# Designing a minibinder against a class I methyltransferase

This site on a class I SAM-dependent methyltransferase from Actinomycetes poses a problem of mixed chemistry. Valine, leucine and proline offer nonpolar surface, but they lie among arginines and exposed backbone groups, which are costly to separate from water. A 91-residue minibinder has to accommodate both.

The structures and binding outcomes described here all come from computational prediction, not measurement.

Target sequence: MTTDAARARDYDTWFDTPWGAHAWVVERAAVDEILPEVAGRSVIEVGCGTGRLVSHLAHRGARVLGVDLSAGMLSVAAGRAPVRLVRADATRLPVPDAVADAAVTIAALEFTDAAAVLAEMARITRPGGRIVALALNPTSPWGWIDRPTRRAPYSAARFVSRRELRRLGDRHGRARVRSRLFTAARFGHRLEPVAALVGRILPWFGAVQVLVVDRAH

Starting binder: MRKSFSYVQLTLNPDDPKAKRAEEVLKEIEEVQKSGSSSSEVRKEIAKLSKEFAKELGLEDDSDDVILSGLQRTKDTLKVLIIFFPDDDDD

A model of the two together, with the target as the first chain:
């Protein structure tokens, strides 16, 4: 067993803990709200990790492709079906221009050049398509609690502010940033609608910043 | 409607010369991704390497954009994915 594969399995098992399961529910719900009709559409997830979102979108009928630089992550993701995966650097995707109806990333911008990744996501997304990026909020204590990204080697994450996300997204179309809160894990889905509303009203307190860009024609 | 990409997934025995060749190509692709070259140059070189491998397997396609990706490796199997993106001839 390689160290990379062991870290990927550790990362994946976090989503089975109470906080991890709740985080997954919140993140999945945010994507589903922004991409409500994916059946028959091409969606590319950049930084797909262990493949939970690509698997979810495939179940919703999307034609999905997951991209991650980590062989360990992709090894775990390949154990999930149905998954189409590419090992690649997100700042230089081997994917041609304008092949996707939507491009999505969750908690990946913090580990690389966010501007370059968003530019590649825009490049691979057709004009009129949608770019979605979920990033941790550096000013919210809820975003810091017990995520595997707080452990080595992931502790080197550089968080991207809400304002910078908006500015980067504006380069590629009409951008907006919304915030989502995590609730206490034992009340997760029962409190989710309230947390989503609070994040819309008090965006700087949200645990996750959700960038949506409608790509320019 | 829009053309979508096609793909072939292969499960190869590690003793198969094709599996050894796939590993060589995947290693070259990894080196290209580390090279510091521009996004366009990386994309072109990966397509070239991936098409060469697909051709060796008799999976020729007239697509210019092809990606070879390693999905999983165990002591008994190598799983790879070859993705063919349709050409945009329509402008």

Each mutant is compared with the parent sequence, meaning the best design so far.

## Strand 2 and the helices

I67->V, on binder strand 2, is computed to be flat for binding against the parent sequence. Isoleucine rests against target V86, P94 and V95. Valine, one carbon smaller, gives up V95, while binder F85 gains contact with target L65. These changes may offset each other, and the parent sequence keeps I67.

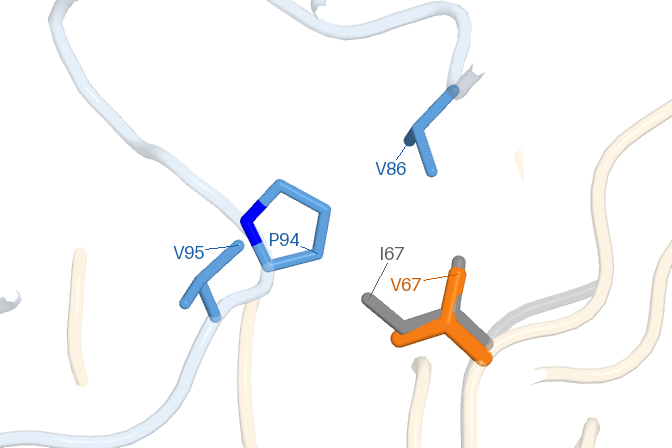
I67->V beside target V86, P94 and V95, with the old side chain in gray, the new one in orange and target residues in blue. Here and below, any dashes link polar atoms that lie close in one sampled model; the text goes by what most predictions agree on, which may be fewer bonds.

With V42->Q applied in helix 2, predicted binding is enhanced. Both side chains only graze target R92, so local contacts do not explain the gain. Elsewhere, binder F5 moves from target R84 to S42 and I44, while binder Q33 and S37 lose contacts with target A88 and R92, respectively. Q42 is carried forward.

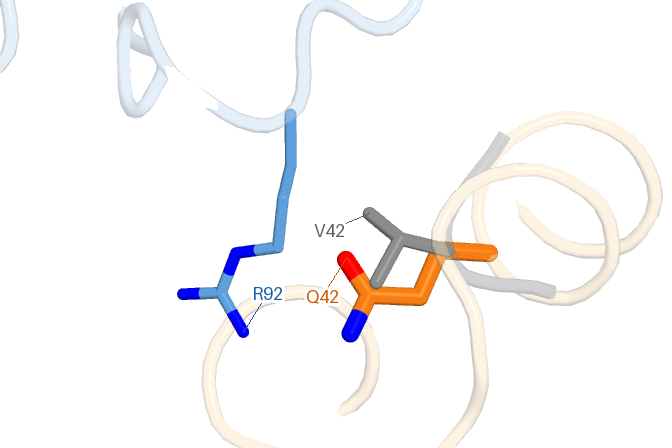
V42->Q near target R92.

Here Q33->E, in helix 1, is examined, and modelled binding is greatly diminished. Glutamate keeps this position's backbone hydrogen bond to target R92 and adds a salt bridge to target R87, while binder Q42 gains a hydrogen bond to R92. The contacts alone would suggest an improvement. One possible cost is repulsion from binder E30, a helical turn away. Q33 stays.

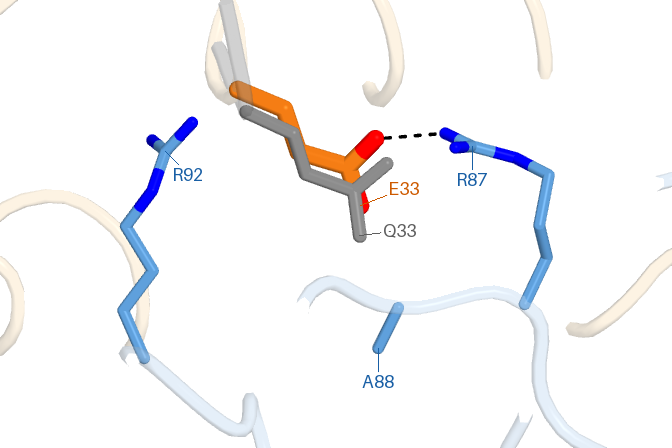
Q33->E with target R87, A88 and R92.

## The tail and the central contacts

D89->M, in the binder's acidic tail, is expected to weaken the complex. Aspartate has no lasting target contact, whereas methionine reaches target V99. Binder F5, however, leaves target S42 and I44 and returns to R84. The new nonpolar contact may not repay that rearrangement, and the edit is dropped.

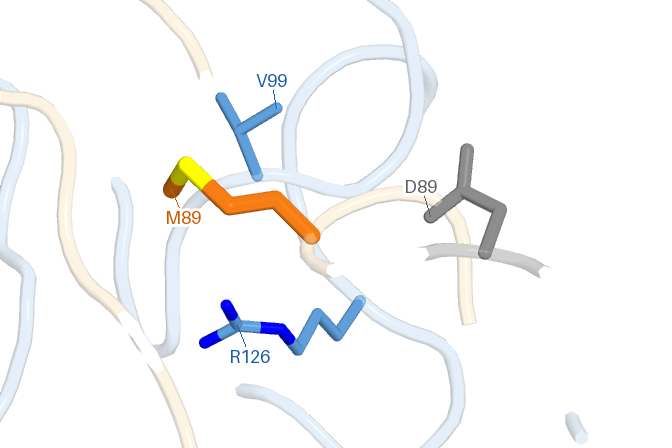
D89->M near target V99 and R126, with the old binder superimposed on the new pose.

The S69->V mutant, altered in strand 2, is predicted to bind far less strongly than the parent sequence. Both residues touch target V86, but only serine has a hydroxyl to bond with the backbone of target L85. Binder Q33, I46 and I67 also lose contacts. Valine probably covers a polar backbone group without supplying a partner, so S69 stays.

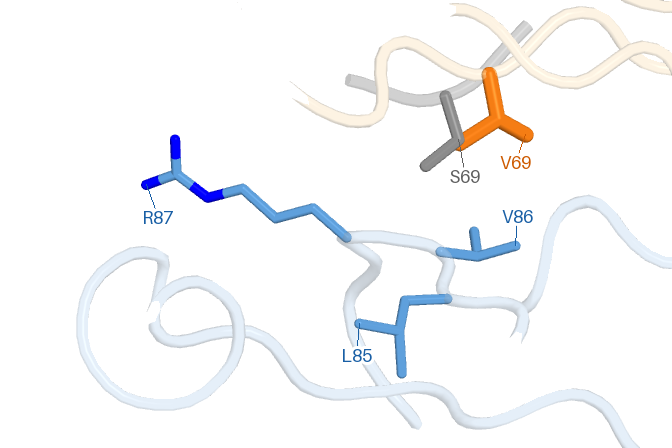
S69->V against target L85, V86 and R87.

If the binder acquires I46->L in helix 2, the complex is expected to be much less stable. Isoleucine sits against target P94, which leucine hardly reaches, and binder F5 loses target S42 and I44. Because these side chains are isomers, the likely issue is shape: moving the branch changes the fit against the proline ring. I46 is retained.

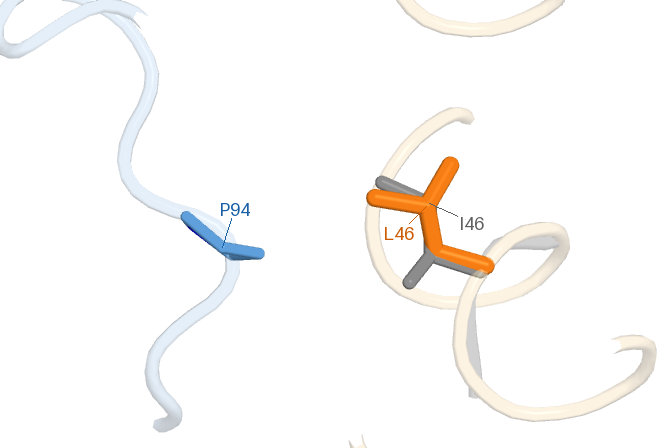
I46->L beside target P94.

## Strand 3 and the start of helix 2

L81->Q, on strand 3, is computed to be positive for binding. Leucine simply lies against target R84. Glutamine preserves that contact and hydrogen-bonds to the backbone of target V83 and L85. Nearby, the backbone of binder F5 now bonds to target R84, and binder Y7 to the backbone of target P82. An amide both donates and accepts hydrogen bonds, which plausibly suits an exposed strand edge. Q81 joins the parent sequence.

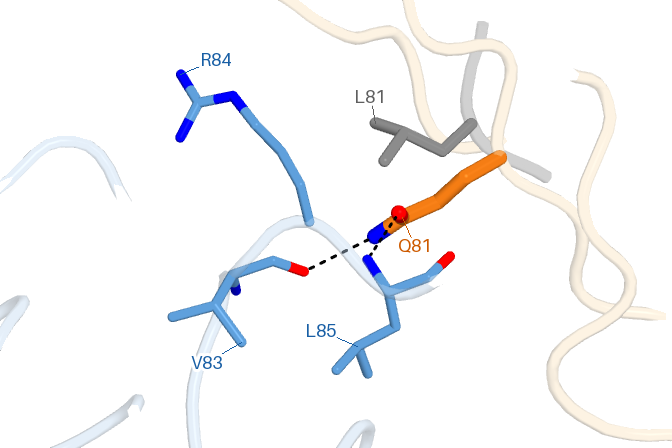
L81->Q alongside target V83, R84 and L85.

With S39->W applied in helix 2, predicted binding is reduced. Serine only brushes target R92 and E120. Tryptophan leans on target R92 and L93 and hydrogen-bonds to E120, but binder R43 loses its own contact with L93. The large ring may gain its contacts at a neighbor's expense, and it is not kept.

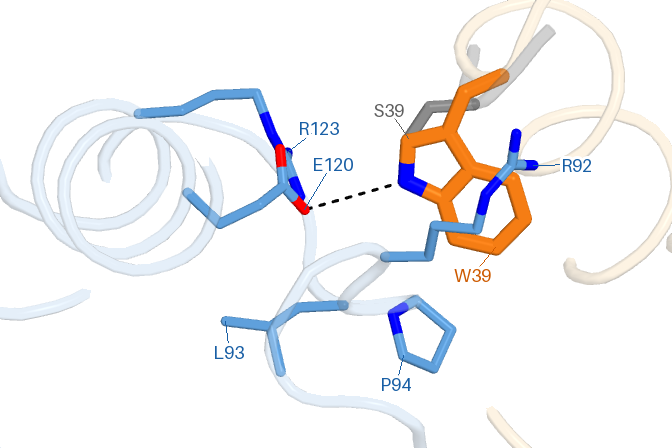
S39->W among target R92, L93, P94, E120 and R123.

Here Q81->L and F85->I, both on strand 3, are examined together, and modelled binding falls sharply. In the parent sequence, Q81 bonds to the target backbone and F85 covers target L65, V95, P96 and V99. The mutant cannot be placed reliably on the target, so its contacts are unknown. Losing the amide and losing the aromatic ring could each matter, and neither edit is adopted.

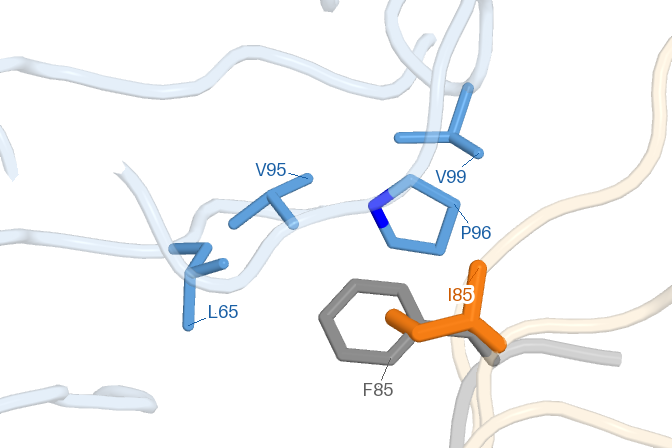
F85->I with target L65, V95, P96 and V99.

S39->H is expected to leave the strength of the complex about unchanged. Histidine makes fuller contact with target R92 than serine does, while binder R43 again loses target L93. That loss alone therefore cannot explain the tryptophan result, and ring size may be the difference. S39 remains.

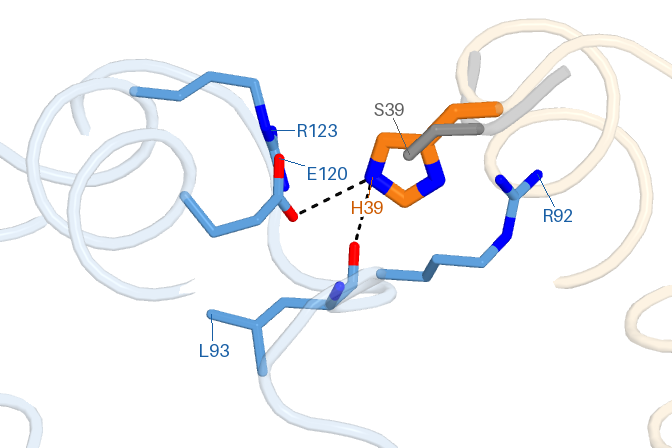
S39->H near target R92, L93, E120 and R123.

## The loops and the target's strand edge

The mutant carrying the loop edits S4->T and S37->L is predicted to bind about as strongly as the parent sequence. Binder S4 hydrogen-bonds to target S42 and rests on R63, whereas threonine loses the bond and only skims R63. Neither residue at binder position 37 holds a steady contact. Both positions appear tolerant, and the parent sequence is unchanged.

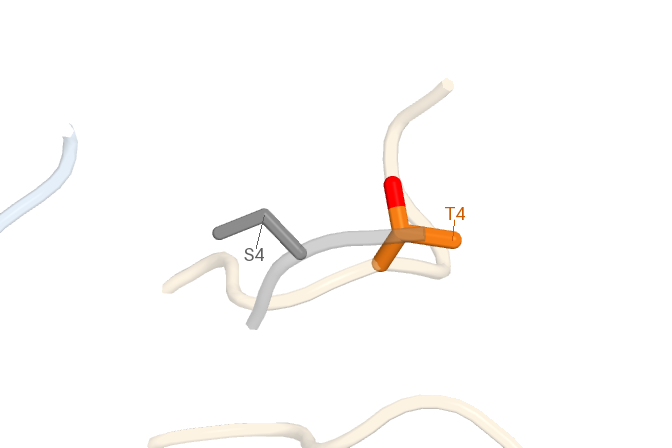
S4->T with the old binder superimposed on the new pose and no target residue near enough to draw.

If the binder acquires Q81->K, the modelled complex becomes far less stable. Lysine still bonds to the backbone of target V83, but loses the L85 bond and the contact with R84. The hydrogen bonds from binder F5 to target R84 and from binder Y7 to target P82 also disappear. Lysine's ammonium group cannot accept a hydrogen bond, and its charge may be unwelcome beside an arginine. Q81 stays.

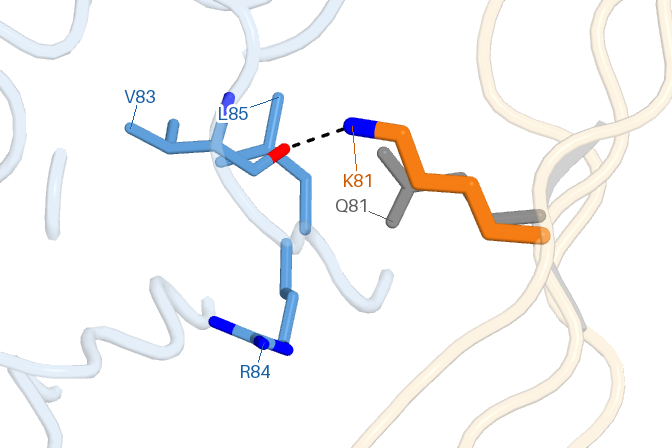
Q81->K alongside target V83, R84 and L85.

S4->T alone is computed to be flat for binding. Threonine keeps contact with target R63 but again lacks the hydrogen bond to target S42, suggesting that this bond contributes little. The edit is not carried forward.

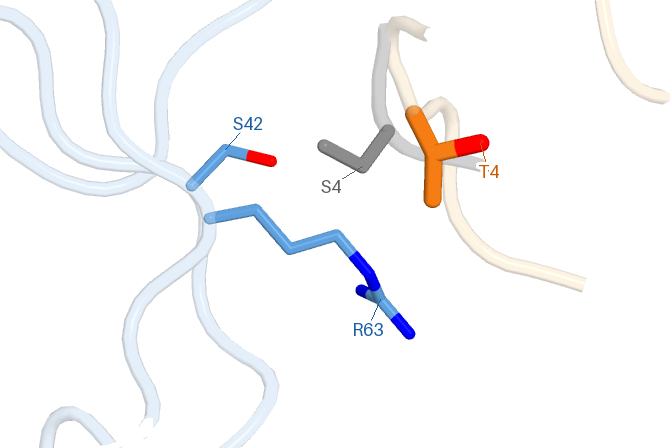
S4->T beside target S42 and R63.

## Helix 2 and strand 2 around target P94

With R43->E applied in helix 2, predicted binding is reduced. Arginine touches target L93, P94 and R123, despite sharing the charge of R123. Glutamate instead touches target P94 and P96 and forms no salt bridge. Binder F5, S39 and Q42 gain contacts, but I67 loses target V95. Arginine's reach may be worth more than relief from the apparent repulsion, and R43 stays.

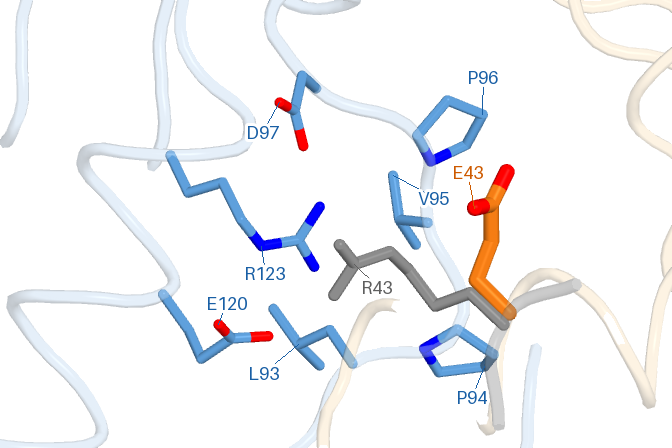
R43->E with target L93 through D97, E120 and R123.

Here R2->Q in the N-terminal loop and I67->M on strand 2 are examined, and computed binding is diminished. Glutamine loses arginine's faint contacts with target R63 and R126, while methionine keeps target V86 and P94 but not V95. Binder S4 also loses its bond to target S42, and binder F85 loses target V99. Valine at 67 gave up V95 without penalty, so that loss is an incomplete explanation. Neither edit can be blamed separately, and both are dropped.

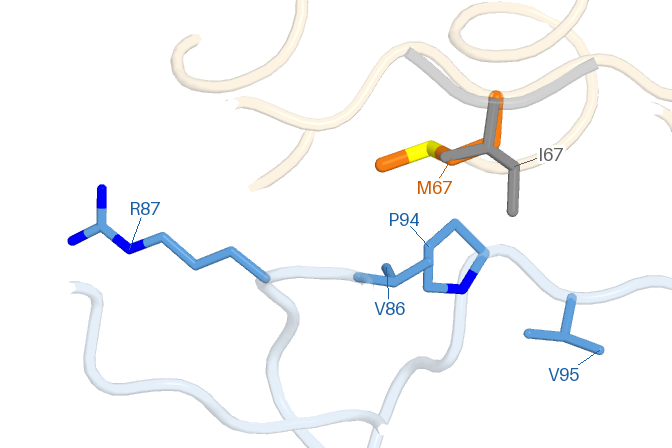
I67->M among target V86, R87, P94 and V95.

Together, R43->M and I46->V in helix 2 are expected to weaken the complex greatly. Methionine lies along target P94, V95 and P96, leaving L93 and R123, and valine loses isoleucine's contact with P94. Binder S39 gains target E120 and R123, while binder S4 and I67 lose target S42 and V95, respectively. The result fits a need for isoleucine at 46, although either edit could contribute. Neither is kept.

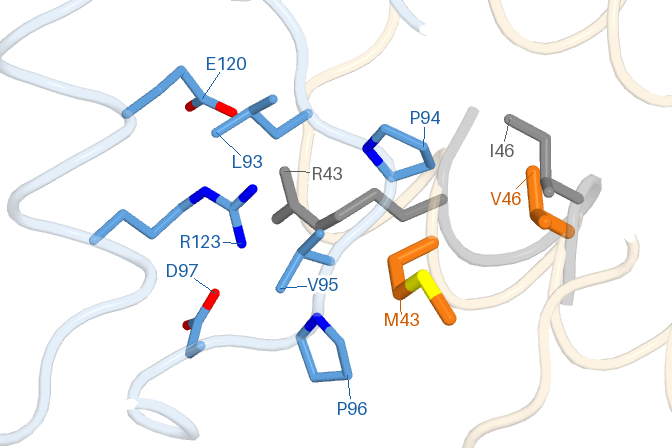
R43->M and I46->V with target L93 through D97, E120 and R123.

The mutant combining I67->V and L71->I on strand 2 is predicted to bind more strongly than the parent sequence. V67 keeps target P94 but gives up V86 and V95, and I71 keeps target L85 but gives up A78. Binder R43 also loses target L93, so the contacts do not explain the gain. Isoleucine generally favors a strand more than leucine does, which might help, but L71->I is never tested alone. Both edits are kept.

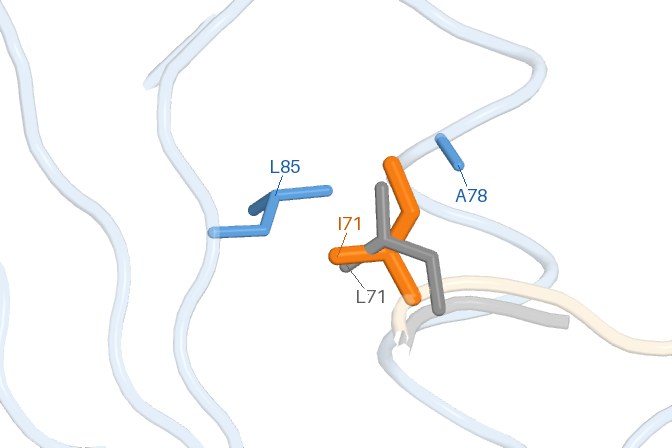
L71->I near target A78 and L85.

## The interface as a whole

The best design carries V42->Q, I67->V, L71->I and L81->Q. It is predicted to bind far better than the starting binder, and its interface is modelled with confidence.

Final binder: MRKSFSYVQLTLNPDDPKAKRAEEVLKEIEEVQKSGSSSSEQRKEIAKLSKEFAKELGLEDDSDDVVLSGIQRTKDTLKVQIIFFPDDDDD

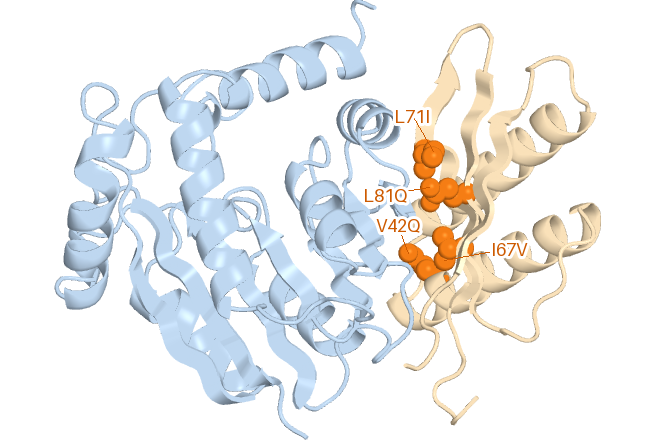
The final complex, with the target in pale blue, the binder in pale orange and side chains that differ from the start as orange spheres.

Along the target's strand edge, the predictions favor neutral polar side chains that satisfy the backbone: glutamine at binder position 81 for target V83 and L85, and serine at binder position 69 for L85. On the nonpolar surface they favor particular shapes, with binder I46 and V67 against target P94 and binder I71 against target L85. Binder F85 covers the patch around target V95 and V99, and binder F5 the one around target I44 and L65, although neither is tested alone.

At the rim, the predictions favor glutamine at binder positions 33 and 42 and arginine at 43, while positions 4 and 37 tolerate the edits tried. They disfavor glutamate at 33 or 43, tryptophan at 39 and methionine at 89, even though each makes new contacts. In the center, they argue against changing the branching at 46, placing lysine at 81, or using nonpolar side chains at 69 and 81, where the target's backbone offers hydrogen bonds.